Engineer: The target is a death domain-containing protein from Flavobacteriales, possibly just one domain of it. Its sequence: MKKLKLFYVVILASLLSISCESIKTAAFDQYSYQKATEIKVESNHLIENATNPYGNYETEVEELLSDLDKIIEYEKNKPYNDVSLQLWQILSDDERNLLAGFLKRWKEKGQMSEVFVSEAKSQVMEAIDLIIQYEANKNKQSKEQLISLINNY

The starting design is a 66-residue minibinder: DDDDDDDDDDERRRRRRRDERILARLLAIDDRFAILVKAEDSGDPEARKKARRILRAFRRAAAARQ

Predicted structure:
Amino acid sequence: MKKLKLFYVVILASLLSISCESIKTAAFDQYSYQKATEIKVESNHLIENATNPYGNYETEVEELLSDLDKIIEYEKNKPYNDVSLQLWQILSDDERNLLAGFLKRWKEKGQMSEVFVSEAKSQVMEAIDLIIQYEANKNKQSKEQLISLINNY
Amino acid sequence: DDDDDDDDDDERRRRRRRDERILARLLAIDDRFAILVKAEDSGDPEARKKARRILRAFRRAAAARQ
Repeated sequence: MKKLKLFYVVILASLLSISCESIKTAAFDQYSYQKATEIKVESNHLIENATNPYGNYETEVEELLSDLDKIIEYEKNKPYNDVSLQLWQILSDDERNLLAGFLKRWKEKGQMSEVFVSEAKSQVMEAIDLIIQYEANKNKQSKEQLISLINNY
Repeated sequence: DDDDDDDDDDERRRRRRRDERILARLLAIDDRFAILVKAEDSGDPEARKKARRILRAFRRAAAARQ
């Protein structure tokens, strides 16, 4: 009797632990999604204007870089969130070529050609769209997880 | 055969594959853009044309996928 009660308590504790972990992963976060769409619009605006002298846009670029720091800090402090964090870190790495790297290049060159800016915009917008898709698809994942559970019952 | 009895393992594998694909796609965009950057820095008009053709080809291939 006493061994059976202990076994039941251990099983119950195990079930609660498994349930919590399964439910908490990959949740849609409206702030993450909304901020990604805002950063896309701001990035598109600045990239389009990189045919103009950097000095005309220095404050706006600093604001965008600050927004990147903020979203990285936000995503870093969520549990089980390595992918969202890594996506923003790649975009914000000025030793790479995407958003932060593009802004650093604009600062160093002063201004850039219309042809280069047009191609760069296509690449950076595709990159930001991947982040937006990833955040949006977290709703689909939650729905698919629920549907899979129902179908197995 | 040992895959059928654990939905949590199936979900972990699906998430891992999706995560790997998204991260790989972002890094691939960065790598392709590096081609354009190197061509621009070369100052060679023929290198710039070649880089633009390569990037257009990648965009067309990506658009053709479902």

Where does it sit?

Analyst: On a mostly helical surface spanning target Val83 to Gln145, including a loop at Arg96, Asn97 and Leu98. All structures and outcomes here are computed, with no experiment to confirm them. Each variant is built on and compared with the best design so far, the reference.

Engineer: In the binder's first helix, Asp8 hydrogen-bonds to target Ser22, and Ile22 rests against target Leu87 and Tyr134. Does D8N/I22G reduce the predicted hold?

Analyst: Yes, the modelled hold is reduced. Asn8 finds no steady partner, and Gly22 only grazes target Leu87 and Leu130. Removing a hydrophobic side chain plausibly hurts, though either swap could be responsible.

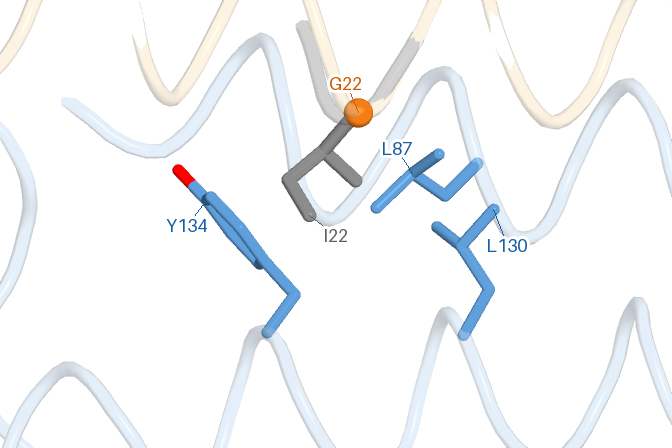
I22G beside target Leu87, Leu130 and Tyr134, with the old side chain gray, the new one orange and target residues blue. Here and below, any dashes link polar atoms that lie close in one sampled model; the text goes by what most predictions agree on, which may be fewer bonds.

Engineer: Binder Arg15 hydrogen-bonds to target Thr25, while Leu55, in the second helix, meets target Gln123. Does R15L/L55M cost any predicted binding?

Analyst: No cost; computed binding holds. Leu15 loses the hydrogen bond, and Met55 lies against target Glu119 and Gln123. Both swaps may be unimportant, or they may offset each other.

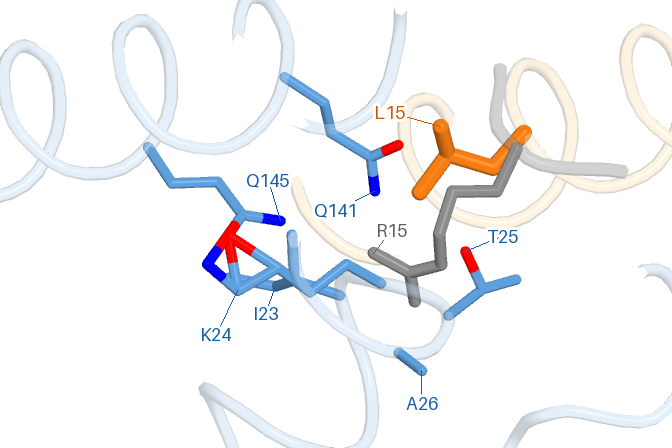
R15L near target Ile23, Thr25 and Gln141.

Engineer: Binder Phe33 sits against target Asn97, Leu98, Phe116, Ala120 and Gln123. Does F33G bring stronger predicted binding?

Analyst: Yes, stronger binding is predicted, making this the reference. Gly33 hardly reaches the target, but binder Ile29 now meets target Leu98, binder Leu36 meets target Ala120, and binder Arg32 gains a backbone hydrogen bond with target Gln123. The ring may have kept the helix from settling closer.

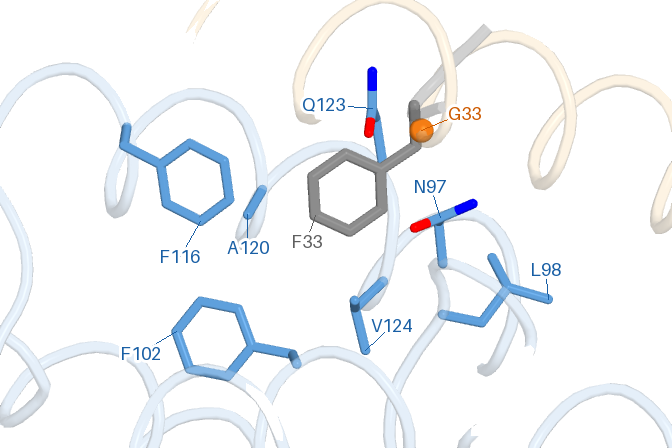
F33G among target Asn97, Leu98, Phe116, Ala120 and Gln123.

Engineer: Binder Leu26 nestles among target Leu87, Ile90, Leu98, Ala127 and Leu130, and binder Arg52 leans on target Val115 and Glu119. What is expected of L26Y/R52I?

Analyst: Probably greatly diminished binding, with no reliable placement of the binder. Tyrosine may be too large and polar for that hydrophobic pocket, but R52I could contribute too.

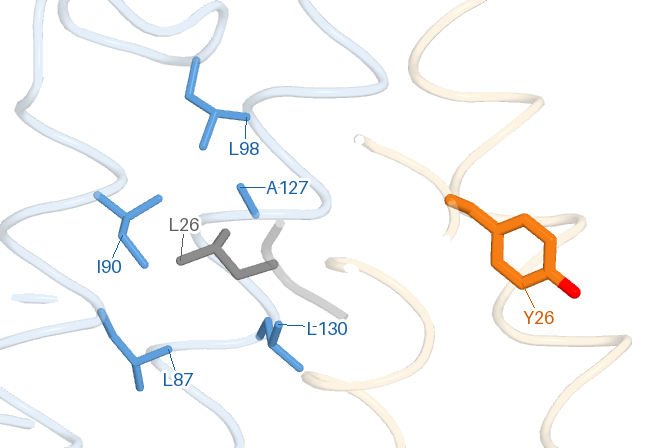
L26Y laid onto the earlier design's pose, among target Leu87, Ile90, Leu98, Ala127 and Leu130.

Engineer: Binder Arg32 has that backbone bond and a salt bridge to target Glu126. How would R32K fare?

Analyst: Likely on par with the reference. Lys32 keeps both interactions, as suits another long, positively charged side chain.

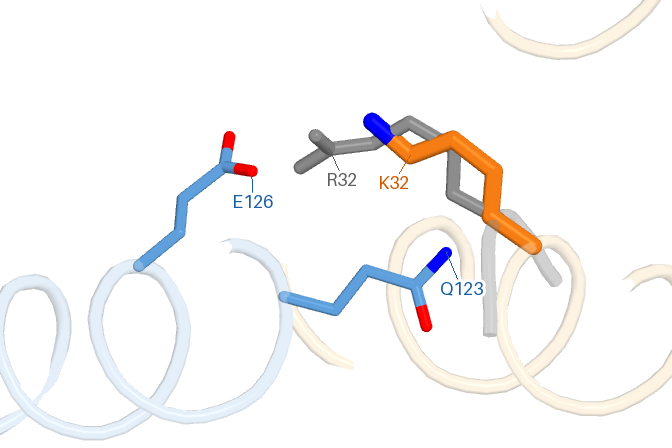
R32K beside target Gln123 and Glu126.

Engineer: Binder Ile22 still contacts target Leu87 and Tyr134. Rate I22L: helps, hurts, or neutral?

Analyst: Neutral, by prediction. Leu22 keeps both partners and adds target Leu130, apparently covering the hydrophobic patch just as well.

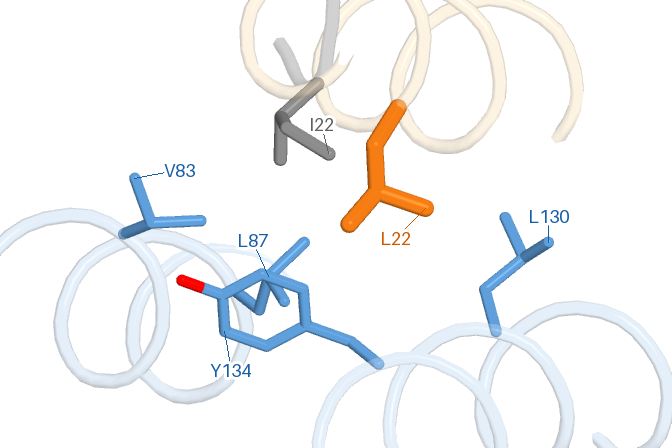
I22L near target Leu87, Leu130 and Tyr134.

Engineer: Binder Ile29 touches target Leu98, Gln123, Glu126 and Ala127, while binder Leu55 now only skims target Glu119 and Gln123. Does I29V/L55K loosen the predicted hold?

Analyst: Yes, the modelled hold weakens. Val29 no longer reaches target Ala127. Lys55 forms a salt bridge with target Glu119, but binder Arg59 loses its own, and binder Arg32 loses its backbone bond. The new bridge may merely replace an old one while packing thins; neither swap is isolated.

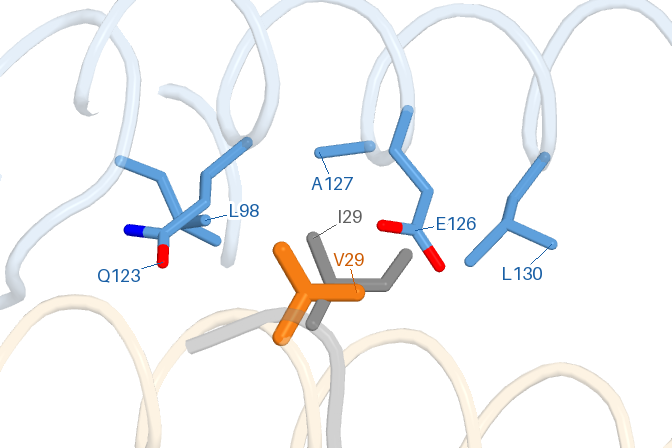
I29V near target Leu98, Gln123, Glu126 and Ala127.

Engineer: Back at binder Ile22, against target Leu87 and Tyr134, does I22V cost any predicted binding?

Analyst: No, computed binding holds. Val22 touches both, plus target Leu130, so a smaller hydrophobic side chain seems sufficient.

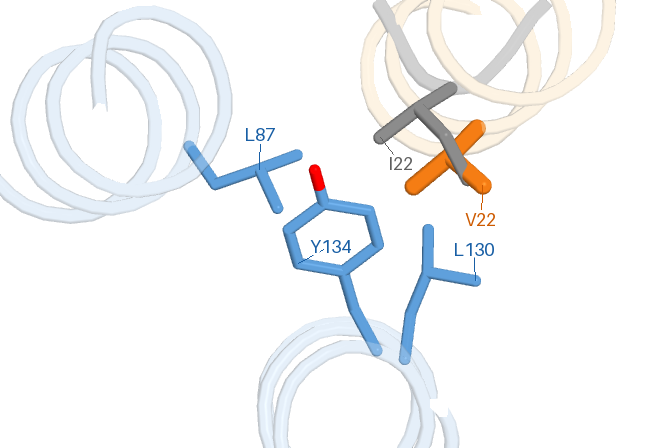
I22V beside target Leu87, Leu130 and Tyr134.

Engineer: Binder Ala34 brushes target Asn97, and binder Asp41 forms salt bridges with target Arg105 and Lys109. Does A34I/D41W strengthen predicted binding?

Analyst: Yes, the prediction is stronger, and both swaps join F33G in the reference. Ile34 still only brushes Asn97, while Trp41 lies against target Arg105, Lys109 and Met112. Binder Val37 also reaches Arg105, though binder Arg32 loses its bonds. A broad ring on the hydrocarbon stems of arginine and lysine may outdo exposed salt bridges, but the credit belongs to the pair.

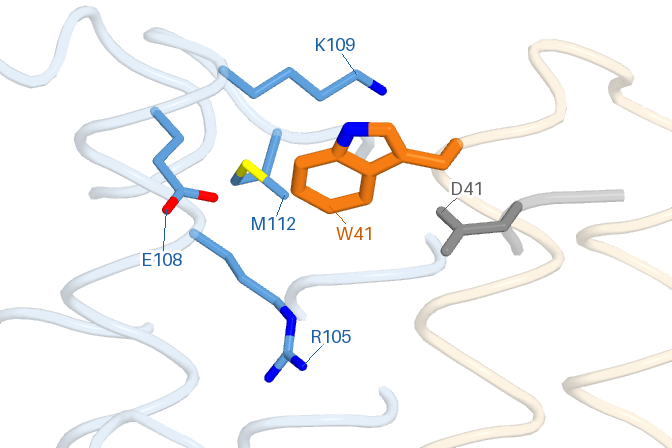
D41W beside target Arg105, Lys109 and Met112.

Engineer: In the binder's second helix, Arg48 rests on target Ser113 and Val115. What is expected of R48L?

Analyst: Probably unchanged binding. Leu48 meets target Val115 and Phe116, suggesting that this spot needs no charge.

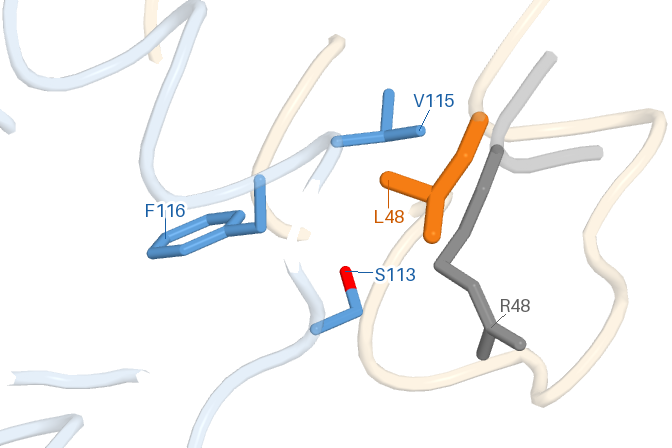
R48L near target Ser113, Val115 and Phe116.

Engineer: Binder Asp30 lies against target Arg96 and Leu98, with a salt bridge to Arg96 and hydrogen bonds to target Asn97, including its backbone. How would D30E fare?

Analyst: Likely far worse than the reference. Glu30 keeps those interactions, so the contacts do not explain the drop. Perhaps the extra methylene strains the fit against the loop.

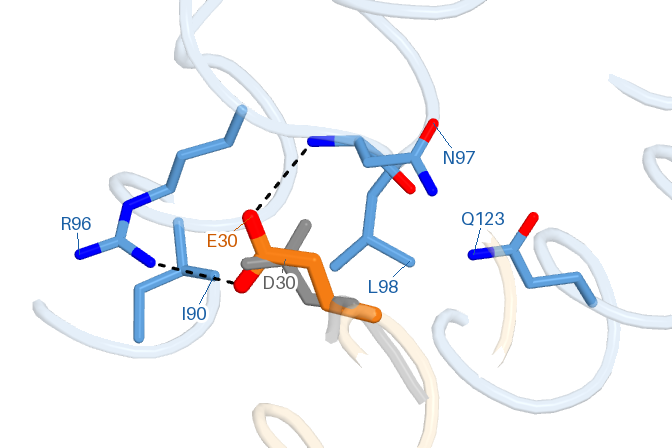
D30E beside target Arg96, Asn97 and Leu98.

Engineer: Binder Asp8 now has no steady target partner. Rate D8P: helps, hurts, or neutral?

Analyst: Neutral in the prediction. Pro8 has no partner either, and proline's disruption of a helix probably matters little this far from the interface.

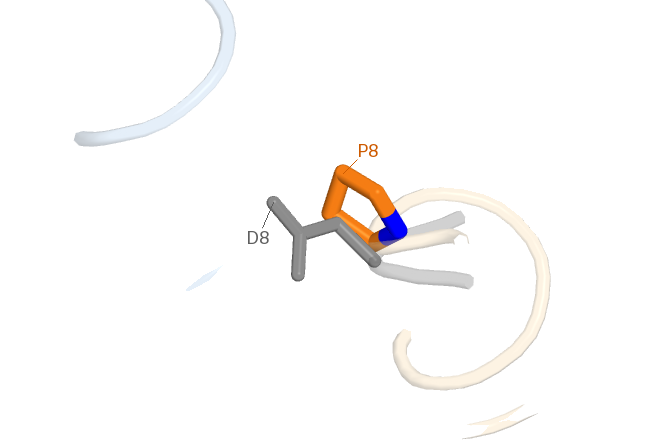
D8P, with no target residue close enough to draw.

Engineer: Binder Arg15 now only grazes target Thr25, Gln141 and Gln145. Does R15K reduce the predicted hold?

Analyst: No, the modelled hold is unaffected. Lys15 skims target Ile23 and Thr25. With leucine also tolerated earlier, the position looks peripheral.

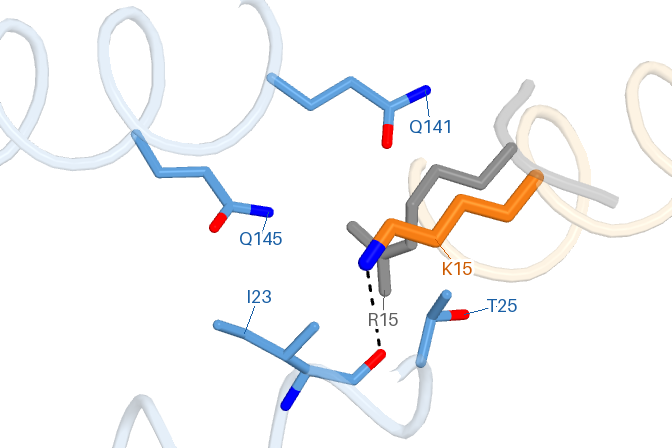
R15K near target Ile23, Thr25, Gln141 and Gln145.

Engineer: Binder Arg25 leans on target Leu130, and binder Asp30 engages the target loop from Arg96 to Leu98. Does R25K/D30Q cost any predicted binding?

Analyst: Yes, a great deal is predicted to be lost, and no trustworthy arrangement of the complex emerges. Glutamine is as long as glutamate and also lacks the charge for Arg96. That makes D30Q the likelier cause, though R25K cannot be cleared.

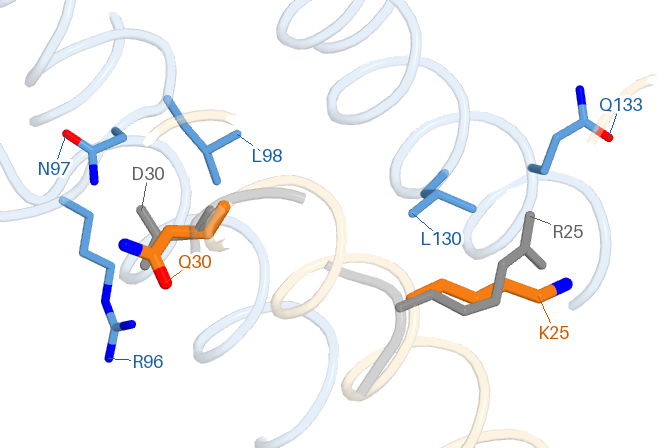
D30Q and R25K near target Arg96, Asn97, Leu98 and Leu130.

Engineer: Binder Asp8 remains without a partner, and binder Arg32 now just brushes target Gln123 and Glu126. Does D8P/R32N bring stronger predicted binding?

Analyst: No, computed binding matches the reference. Pro8 stays clear, and Asn32 lightly touches Gln123. With the salt bridge already gone, there was probably little to lose.

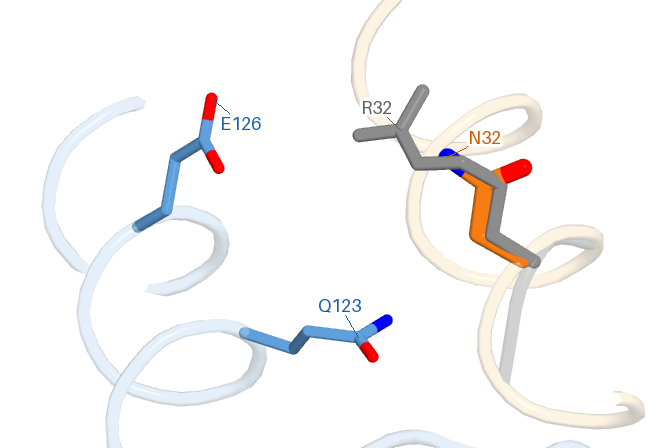
R32N beside target Gln123 and Glu126.

Engineer: In the current reference, binder Ile22 rests only on target Leu87. What is expected of I22L here?

Analyst: Probably unchanged binding again. Leu22 adds target Leu130 and Tyr134, a reminder that extra contacts need not improve a prediction.

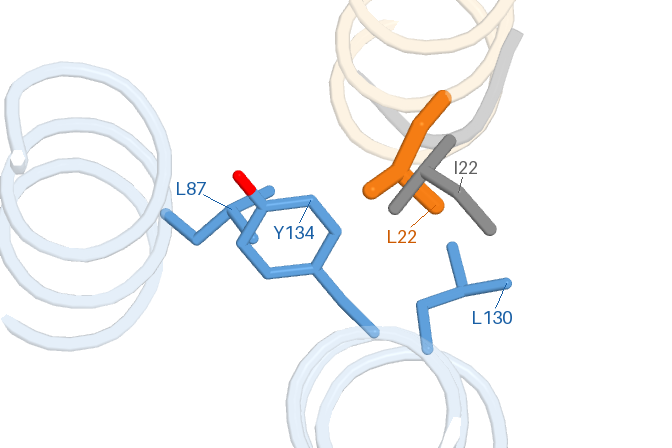
I22L among target Leu87, Leu130 and Tyr134.

Engineer: Binder Ile29 lies against target Gln123 and Glu126, with a backbone hydrogen bond to Gln123, and binder Gly33 scarcely meets target Asn97 and Gln123. How would I29Y/G33H fare?

Analyst: Likely far worse than the reference. Tyr29 adds target Ala127 and hydrogen-bonds to Glu126, but the backbone bond disappears. His33 presses on Asn97 and Gln123. Putting a ring back at 33 may undo the close approach, although the tyrosine could also crowd it.

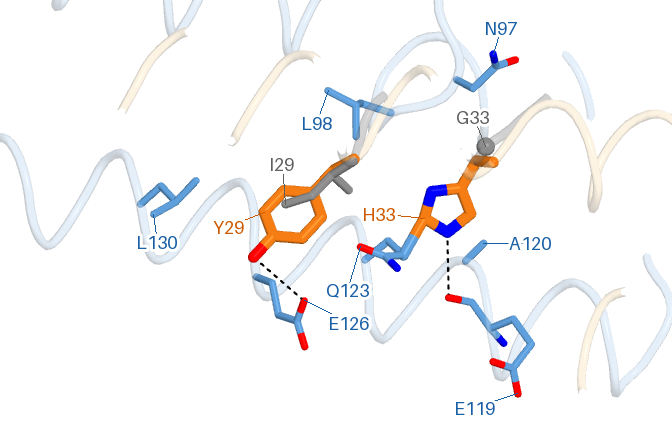
I29Y and G33H near target Asn97, Gln123 and Glu126.

Engineer: Which design comes out best?

Analyst: The one carrying F33G/A34I/D41W, predicted to bind far better than the start, with a confidently modelled interface. Its sequence: DDDDDDDDDDERRRRRRRDERILARLLAIDDRGIILVKAEWSGDPEARKKARRILRAFRRAAAARQ

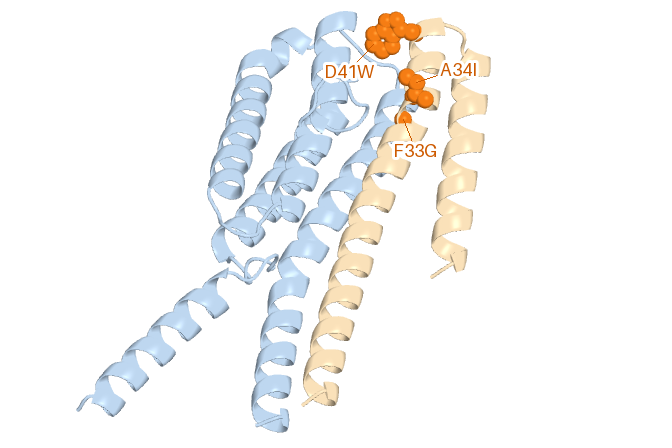
The whole final complex, with the target pale blue, the binder pale orange and the side chains that differ from the start as orange spheres.

Engineer: What does this target want from a binder?

Analyst: The predictions favor a helix that lays aliphatic side chains at binder positions 22, 23, 26 and 27 along the patch around target Leu87, Ile90 and Leu130. Position 22 accepts isoleucine, leucine or valine. They favor a short acid, Asp30, at the target's Arg96 loop, Ile29 beside target Gln123, and glycine over phenylalanine at 33. Trp41, introduced together with Ile34, covers target Arg105, Lys109 and Met112. Binder Glu40 bonds to target Lys109 and Ser113, and binder Arg56 and Arg59 pair with target Glu119, though none of these was varied.

Binder positions 8, 15, 32 and 48 look tolerant. The clearest things to avoid are a longer side chain at 30 and bulk at 33. On weaker evidence from paired swaps, the predictions also disfavor tyrosine at 26 or 29, valine at 29 and glycine at 22.